A binder for this site on TAC, a phage tail assembly chaperone protein from Clostridium, has to deal with two kinds of chemistry side by side. A helix presents hydrocarbon side chains, which shed water readily, while a neighbouring strand and loop present backbone groups and charges, which need polar partners once covered.

The target sequence is: MNIGKVQEYKIEIGEEILTFRFDFEALCKFEDKYDNSLEIVNEYLQQKKQYSNLIKILSCCCVEKDLTEEELKKAISLDFPTIKLLDVIGYQMLVGSLDLDKKDENKKETKSKKN

The starting binder is a nanobody with this sequence: QVQLQESGGGLVQAGGSLKLSCTASGLVDEIKSMGWFRQIARKKREFVASINSILGTTNYLDSVKGRFIISRDDAKNTLYLQMNSLKPEDTAVYYCAANTVVRLRFREDTIDYWGQGTQVTVSS

Computed backbone of the complex, before any changes:
Amino acid sequence: MNIGKVQEYKIEIGEEILTFRFDFEALCKFEDKYDNSLEIVNEYLQQKKQYSNLIKILSCCCVEKDLTEEELKKAISLDFPTIKLLDVIGYQMLVGSLDLDKKDENKKETKSKKN
Amino acid sequence: QVQLQESGGGLVQAGGSLKLSCTASGLVDEIKSMGWFRQIARKKREFVASINSILGTTNYLDSVKGRFIISRDDAKNTLYLQMNSLKPEDTAVYYCAANTVVRLRFREDTIDYWGQGTQVTVSS
């Protein structure tokens, strides 16, 4: 787990700008909120129940306040560009925090250095 | 926290080409989208083109589509606007713009950072 470096994203949702990151506090909230938290993460990473699992994960990642799934669903318009944008962010945030065997030395912060 | 500096403006004859540059400095890793607006004299600033760093998508004002090409060099933190087949009605001050907040649309009223502008004048 990459404890020292956590990506965060400021996202305009509805009329608010909210900060999202998957840090240790978010992880603990996620585990406390969902008895099946490991299943949710695994399904999301396997692109299974993608949208509902994305909402569950994001609801625990807001820095400024505790979001419910209902609040988040109401604030996000159902259009595929918005959903795709949030999905990319959710995946990048989760993968970066969990350090899922990807060599970051080569890409993001390391992509041009990877070579 | 982000500074934007435009260059490449000038005088050009109708039908000609010009390439604008916008170099970003400061907290450039926080930039999520960039684009160009232009202001024709005494009119509201209008959107010209944008690029989204997360999705890799580009958008263009209908009247410039096919003539203007937006691109970005991440290694140089520089945004470009290649302007071809220029018309006198393209005469304007062109502004570089950037957002560090993730937003679906690149709208004037929600831009986080502006450049100071560069004049493009297209003569008949």

Residues are numbered sequentially along each chain, not by an antibody scheme. All structures here are predictions, and every effect is computed at the modelled interface rather than measured.

At the start, the binder's CDR2 loop rests on the target helix, with Ile54 against Leu85, Val88 and Ile89, and Leu55 against Lys84, Leu85 and Val88. In CDR3, Val101 and Val102 lie along the target strand from Lys10 to Glu12, Arg103 pairs with the target's Glu12, and Leu104 touches its Pro81. Each variant is compared with the parent, meaning the best design so far.

The first variant carries R105D in CDR3, and the swap is predicted to be tolerated. The binder's Arg105 has no steady contact to lose. The aspartate brings a negative charge near the target's Glu12, but the binder's Arg107 gains a salt bridge to that glutamate and Leu104 reaches the target's Leu85. These effects may cancel, and the parent stays.

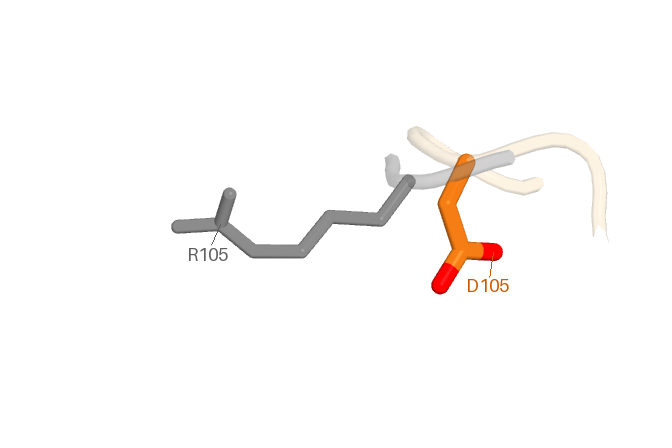
R105D is shown with the old side chain in gray and the new in orange; target residues, blue in these close-ups, are too distant to be drawn here. Throughout, dashed lines are the polar contacts of just the one model drawn; the discussion ignores those that don't recur across predictions.

Combining N52D in CDR2 with V101M in CDR3 is predicted to be severely damaging. In the parent, Asn52 only grazes the target's Leu85, while Val101 sits against its Lys10, Ile11, Glu12 and Ile17. The variant has no reliable binding pose. A charge beside a hydrophobic residue could be responsible, as could a longer side chain against the strand, but the two cannot be separated.

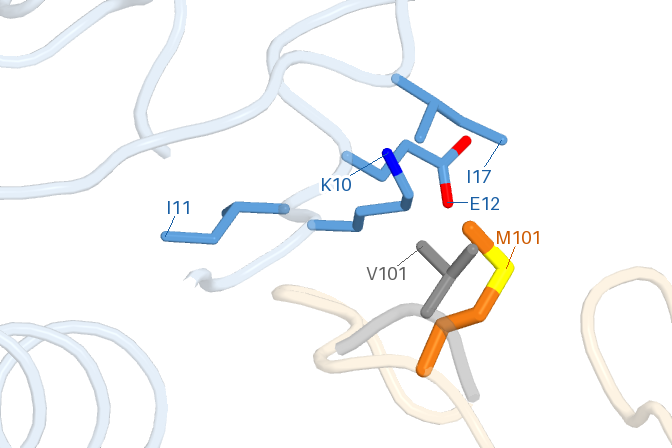
V101M is shown with target residues Lys10, Ile11, Glu12 and Ile17.

For V102A with R103F, the prediction is also one of severe damage. The binder's Val102 forms backbone hydrogen bonds with the target's Lys10 and Glu12, and its side chain meets Ile11, Leu85 and Ile89, bridging strand and helix. Alanine offers less surface to bury, and phenylalanine cannot replace the salt bridge from Arg103 to Glu12. Either loss might explain why the model cannot place this variant with confidence.

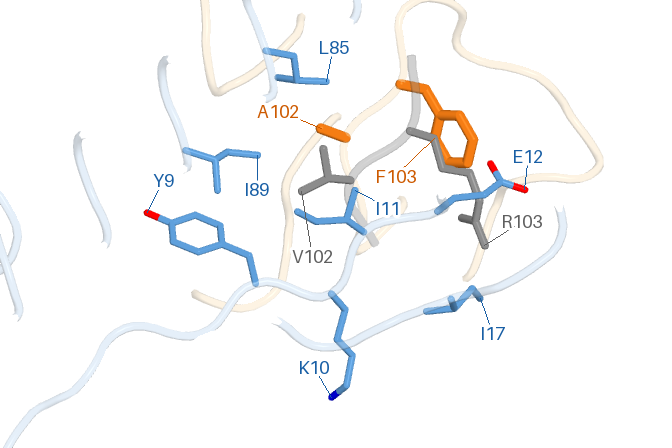
V102A and R103F, laid onto the parent's pose, are shown with target residues Tyr9, Lys10, Ile11, Glu12, Ile17, Leu85 and Ile89.

The CDR3 swap L104Q is predicted to be advantageous. Leucine here touches only the target's Pro81, whereas glutamine hydrogen-bonds to its Ser77, Asp79 and Thr82. An amide can both donate and accept hydrogen bonds, so it probably suits this polar approach to the helix better than a hydrocarbon does. This variant becomes the parent.

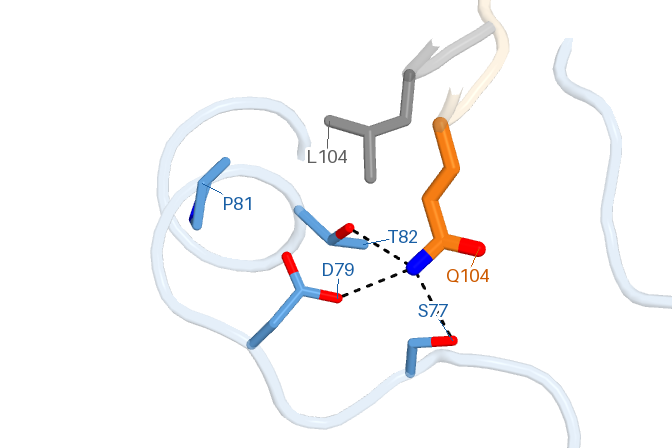
L104Q is shown with target residues Ser77, Asp79, Pro81 and Thr82.

N52G comes next and is predicted to be damaging. The binder loses the faint contact between Asn52 and the target's Leu85, and its Leu55 also slips off the target's Lys84. Glycine gives a backbone more freedom, so the asparagine may matter more for shaping CDR2 than for touching the target.

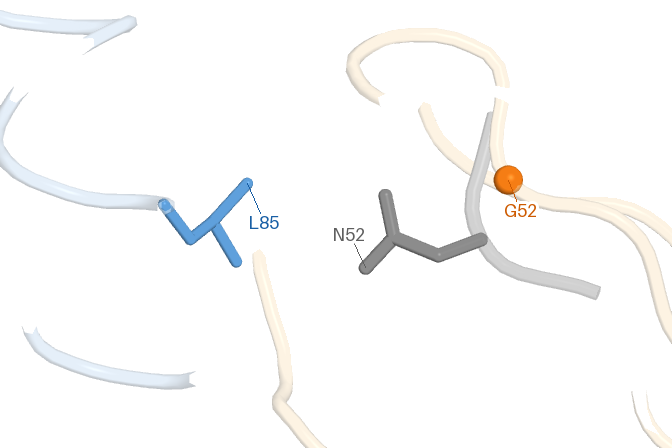
N52G is shown with target residue Leu85.

Making I54V and L55W together is predicted to be highly damaging. In the parent, these two binder residues cover the target helix at Lys84, Leu85, Val88 and Ile89. The variant shortens one and greatly enlarges the other, and no dependable pose emerges. Both replacements are hydrophobic, which suggests that shape matters on this surface as well.

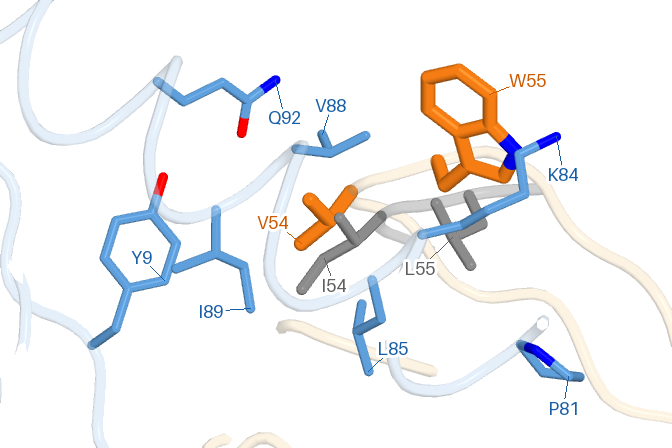
I54V and L55W are shown with target residues Tyr9, Pro81, Lys84, Leu85, Val88, Ile89 and Gln92.

On its own, I54T is predicted to be damaging. Threonine still meets the target's Leu85 and Val88 but no longer reaches Ile89. It is branched like isoleucine, yet shorter and tipped with a hydroxyl, so the likely cost is poorer coverage of a nonpolar patch.

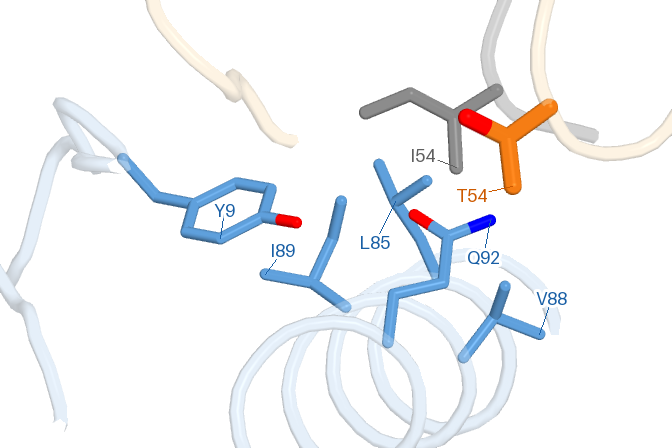
I54T is shown with target residues Tyr9, Leu85, Val88, Ile89 and Gln92.

When L55A is paired with R103A, the result is predicted to be severely damaging. One swap removes the leucine that rests on the target's Lys84 and Leu85, and the other removes the arginine that pairs with its Glu12. With both loops trimmed, the binder finds no convincing pose, and this variant cannot show how the cost divides.

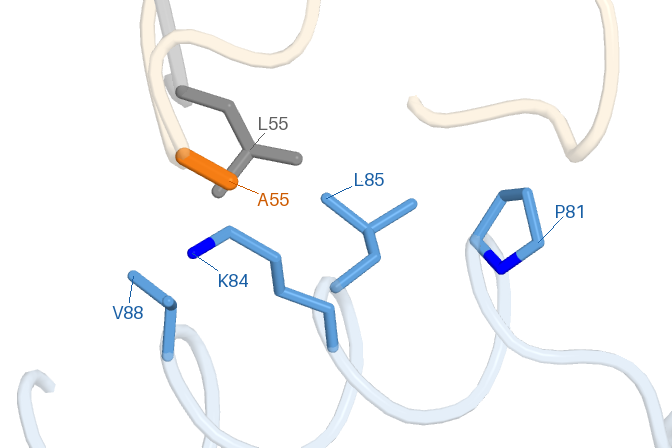
L55A is shown with target residues Pro81, Lys84, Leu85 and Val88.

The pair I54F and L55N is predicted to be damaging. The binder's Phe54 keeps the contacts with the target's Leu85, Val88 and Ile89 and adds Tyr9. Asn55, however, gives up Lys84 and Leu85 and merely brushes Val88. Lost packing at position 55 is a plausible cause, though the phenylalanine could contribute too, since an extra contact need not mean a better fit.

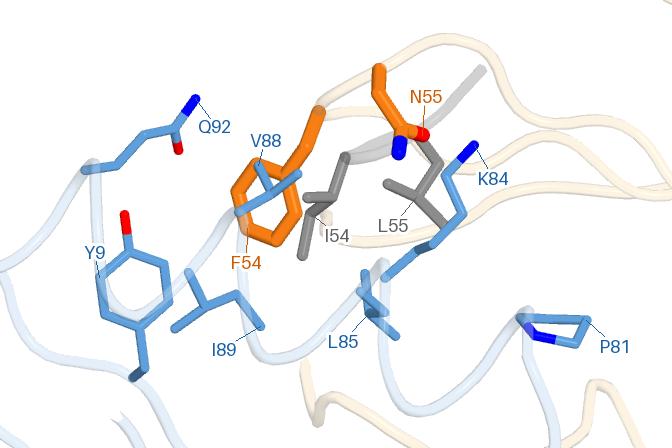
I54F and L55N are shown with target residues Tyr9, Pro81, Lys84, Leu85, Val88, Ile89 and Gln92.

Tested alone, R103A is predicted to be severely damaging. The binder's arginine both lies against the target's Glu12 and balances its charge. Alanine can do neither, and the pose becomes uncertain. This swap would be enough to account for the earlier result with L55A, which therefore says little about alanine at position 55.

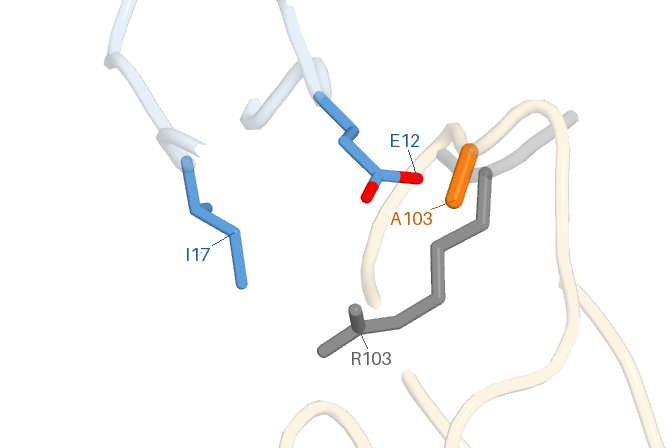
R103A is shown with target residues Glu12 and Ile17.

A variant with S53F in CDR2 and Q104S in CDR3 is predicted to be strongly advantageous. Neither serine nor phenylalanine at binder position 53 makes a steady target contact. At position 104, serine gives up the glutamine's hydrogen bonds and settles against the target's Pro81. These contacts do not explain so large a gain, and neither swap can take the credit alone. Both pass into the new parent.

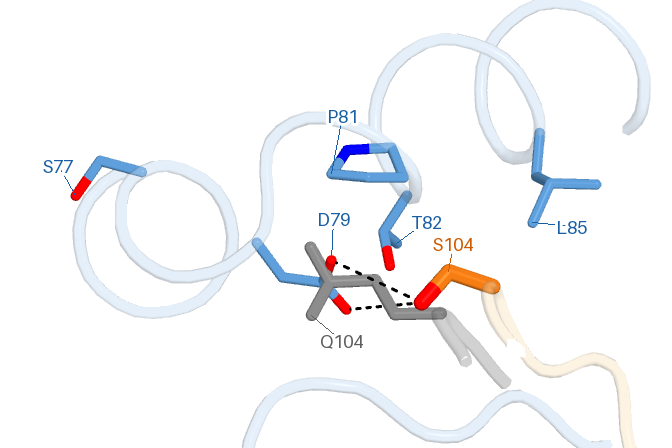
Q104S is shown with target residues Ser77, Asp79, Pro81, Thr82 and Leu85.

Introducing G56N alongside R103H is predicted to be damaging. Binder position 56 has no lasting contact before or after. His103 still touches the target's Glu12, but a hydrogen bond replaces the salt bridge, and the binder's Ser104 leaves the target's Pro81. Histidine is shorter than arginine and mostly neutral at physiological pH, so it is probably a weaker partner for a carboxylate.

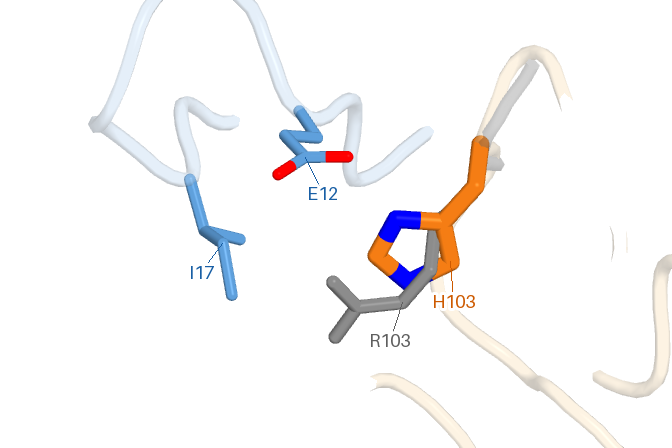
R103H is shown with target residues Glu12 and Ile17.

With L55W as the only swap, the prediction is again highly damaging. Tryptophan lies on the target's Leu85 and Val88 instead of Lys84 and Leu85, and the binder's neighbouring Ile54 loses its hold on Leu85 and Val88. The bulky ring appears to take over its neighbour's place on the helix. Similar crowding may have affected the earlier variant that also carried I54V.

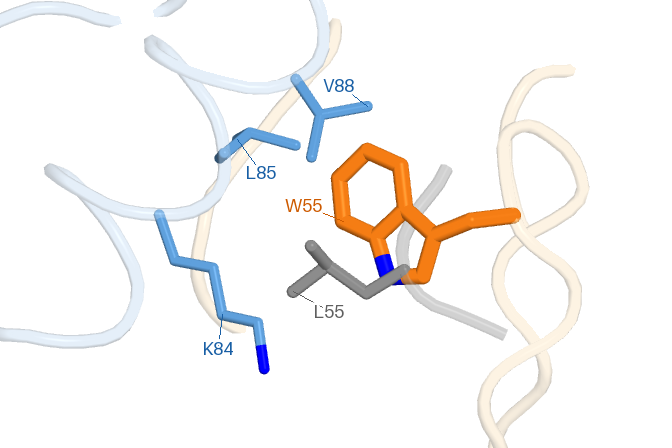
L55W is shown with target residues Lys84, Leu85 and Val88.

R103H without an accompanying swap is predicted to be damaging. As before, the salt bridge to the target's Glu12 becomes a hydrogen bond, and the binder's Ser104 loses contact with the target's Pro81, so G56N is not needed for either change. Histidine does keep a pose where alanine does not, suggesting that a polar contact replaces part of what arginine provides.

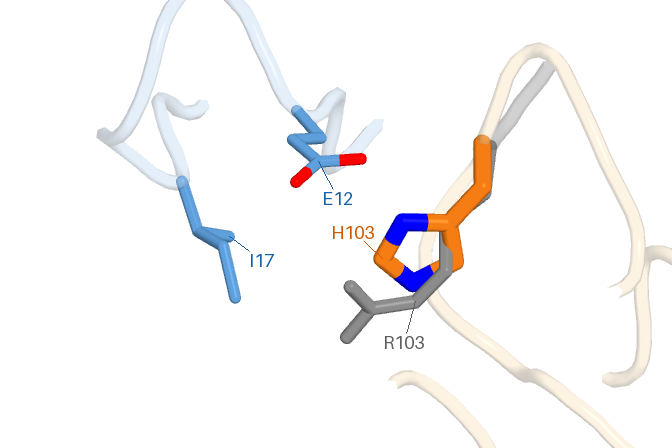
R103H is shown with target residues Glu12 and Ile17.

In CDR3, V102Y is predicted to be advantageous. Tyrosine preserves the backbone hydrogen bonds to the target's Lys10 and Glu12 and the packing on Ile11, Leu85 and Ile89, while also lying against Tyr9 and Lys10. Nearby, the binder's Ser104 gains a hydrogen bond to the target's Thr82, and Arg105 reaches Pro81. The binder's Ile54 and Val101 let go of Leu85 and Lys10 respectively, both of which the tyrosine touches. The ring seems to fill the space between strand and helix more completely, and this variant becomes the parent.

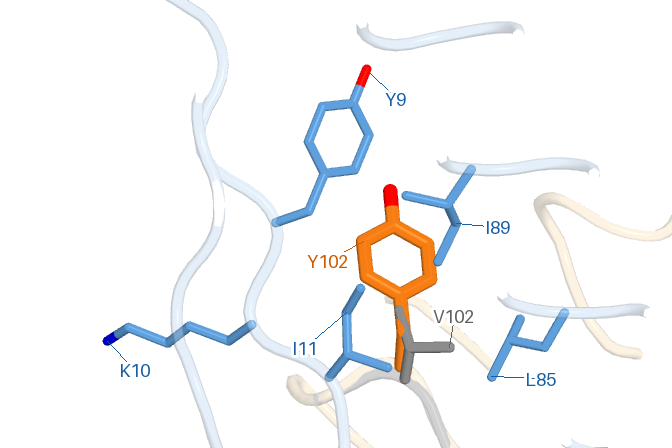
V102Y is shown with target residues Tyr9, Lys10, Ile11, Leu85 and Ile89.

The CDR2 swaps I54L and T57D are together predicted to be tolerated. Leucine keeps the target's Val88 and Ile89 but loses Gln92. Aspartate forms a salt bridge with the target's Lys84, which threonine scarcely touched. The gain may offset the loss, or both may be minor, as exposed charge pairs often are. The parent is retained.

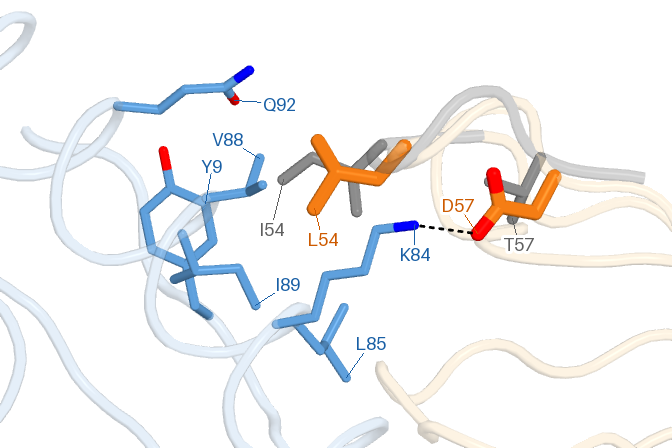
I54L and T57D are shown with target residues Tyr9, Lys84, Leu85, Val88, Ile89 and Gln92.

The best design overall differs from the start by S53F, V102Y and L104S, the last reached by way of glutamine. It is predicted to be far better than the starting nanobody, with a confidently modelled interface.

Its sequence is: QVQLQESGGGLVQAGGSLKLSCTASGLVDEIKSMGWFRQIARKKREFVASINFILGTTNYLDSVKGRFIISRDDAKNTLYLQMNSLKPEDTAVYYCAANTVYRSRFREDTIDYWGQGTQVTVSS

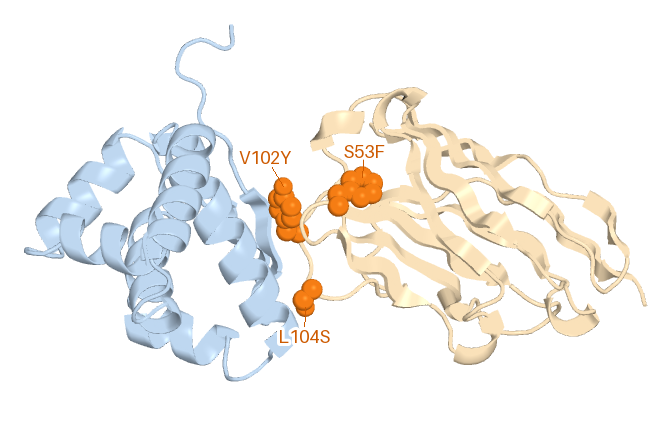
The whole final complex is shown with the target in pale blue, the binder in pale orange and the side chains that differ from the start as orange spheres.

For this target, the predictions favor a CDR3 that hydrogen-bonds to the strand backbone at Lys10 and Glu12. Binder position 102 does best with tyrosine, spanning the target's Tyr9, Ile11, Leu85 and Ile89, next to Val101 on the target's Ile11 and Ile17. Position 103 needs arginine's charge and reach to meet the target's Glu12, which Arg107 also engages in the final model. Position 104 favors a polar side chain near the target's Pro81 and Thr82, while Arg105 ends up paired with its Asp79.

In CDR2, the predictions favor medium-sized aliphatic side chains at positions 54 and 55 to cover the target helix from Lys84 to Gln92. Phe53 is worth keeping with Ser104, although its own role is unresolved. The swaps to avoid are those that remove the charge at 103, put tryptophan at 55, place threonine at 54 or reduce Asn52 to glycine.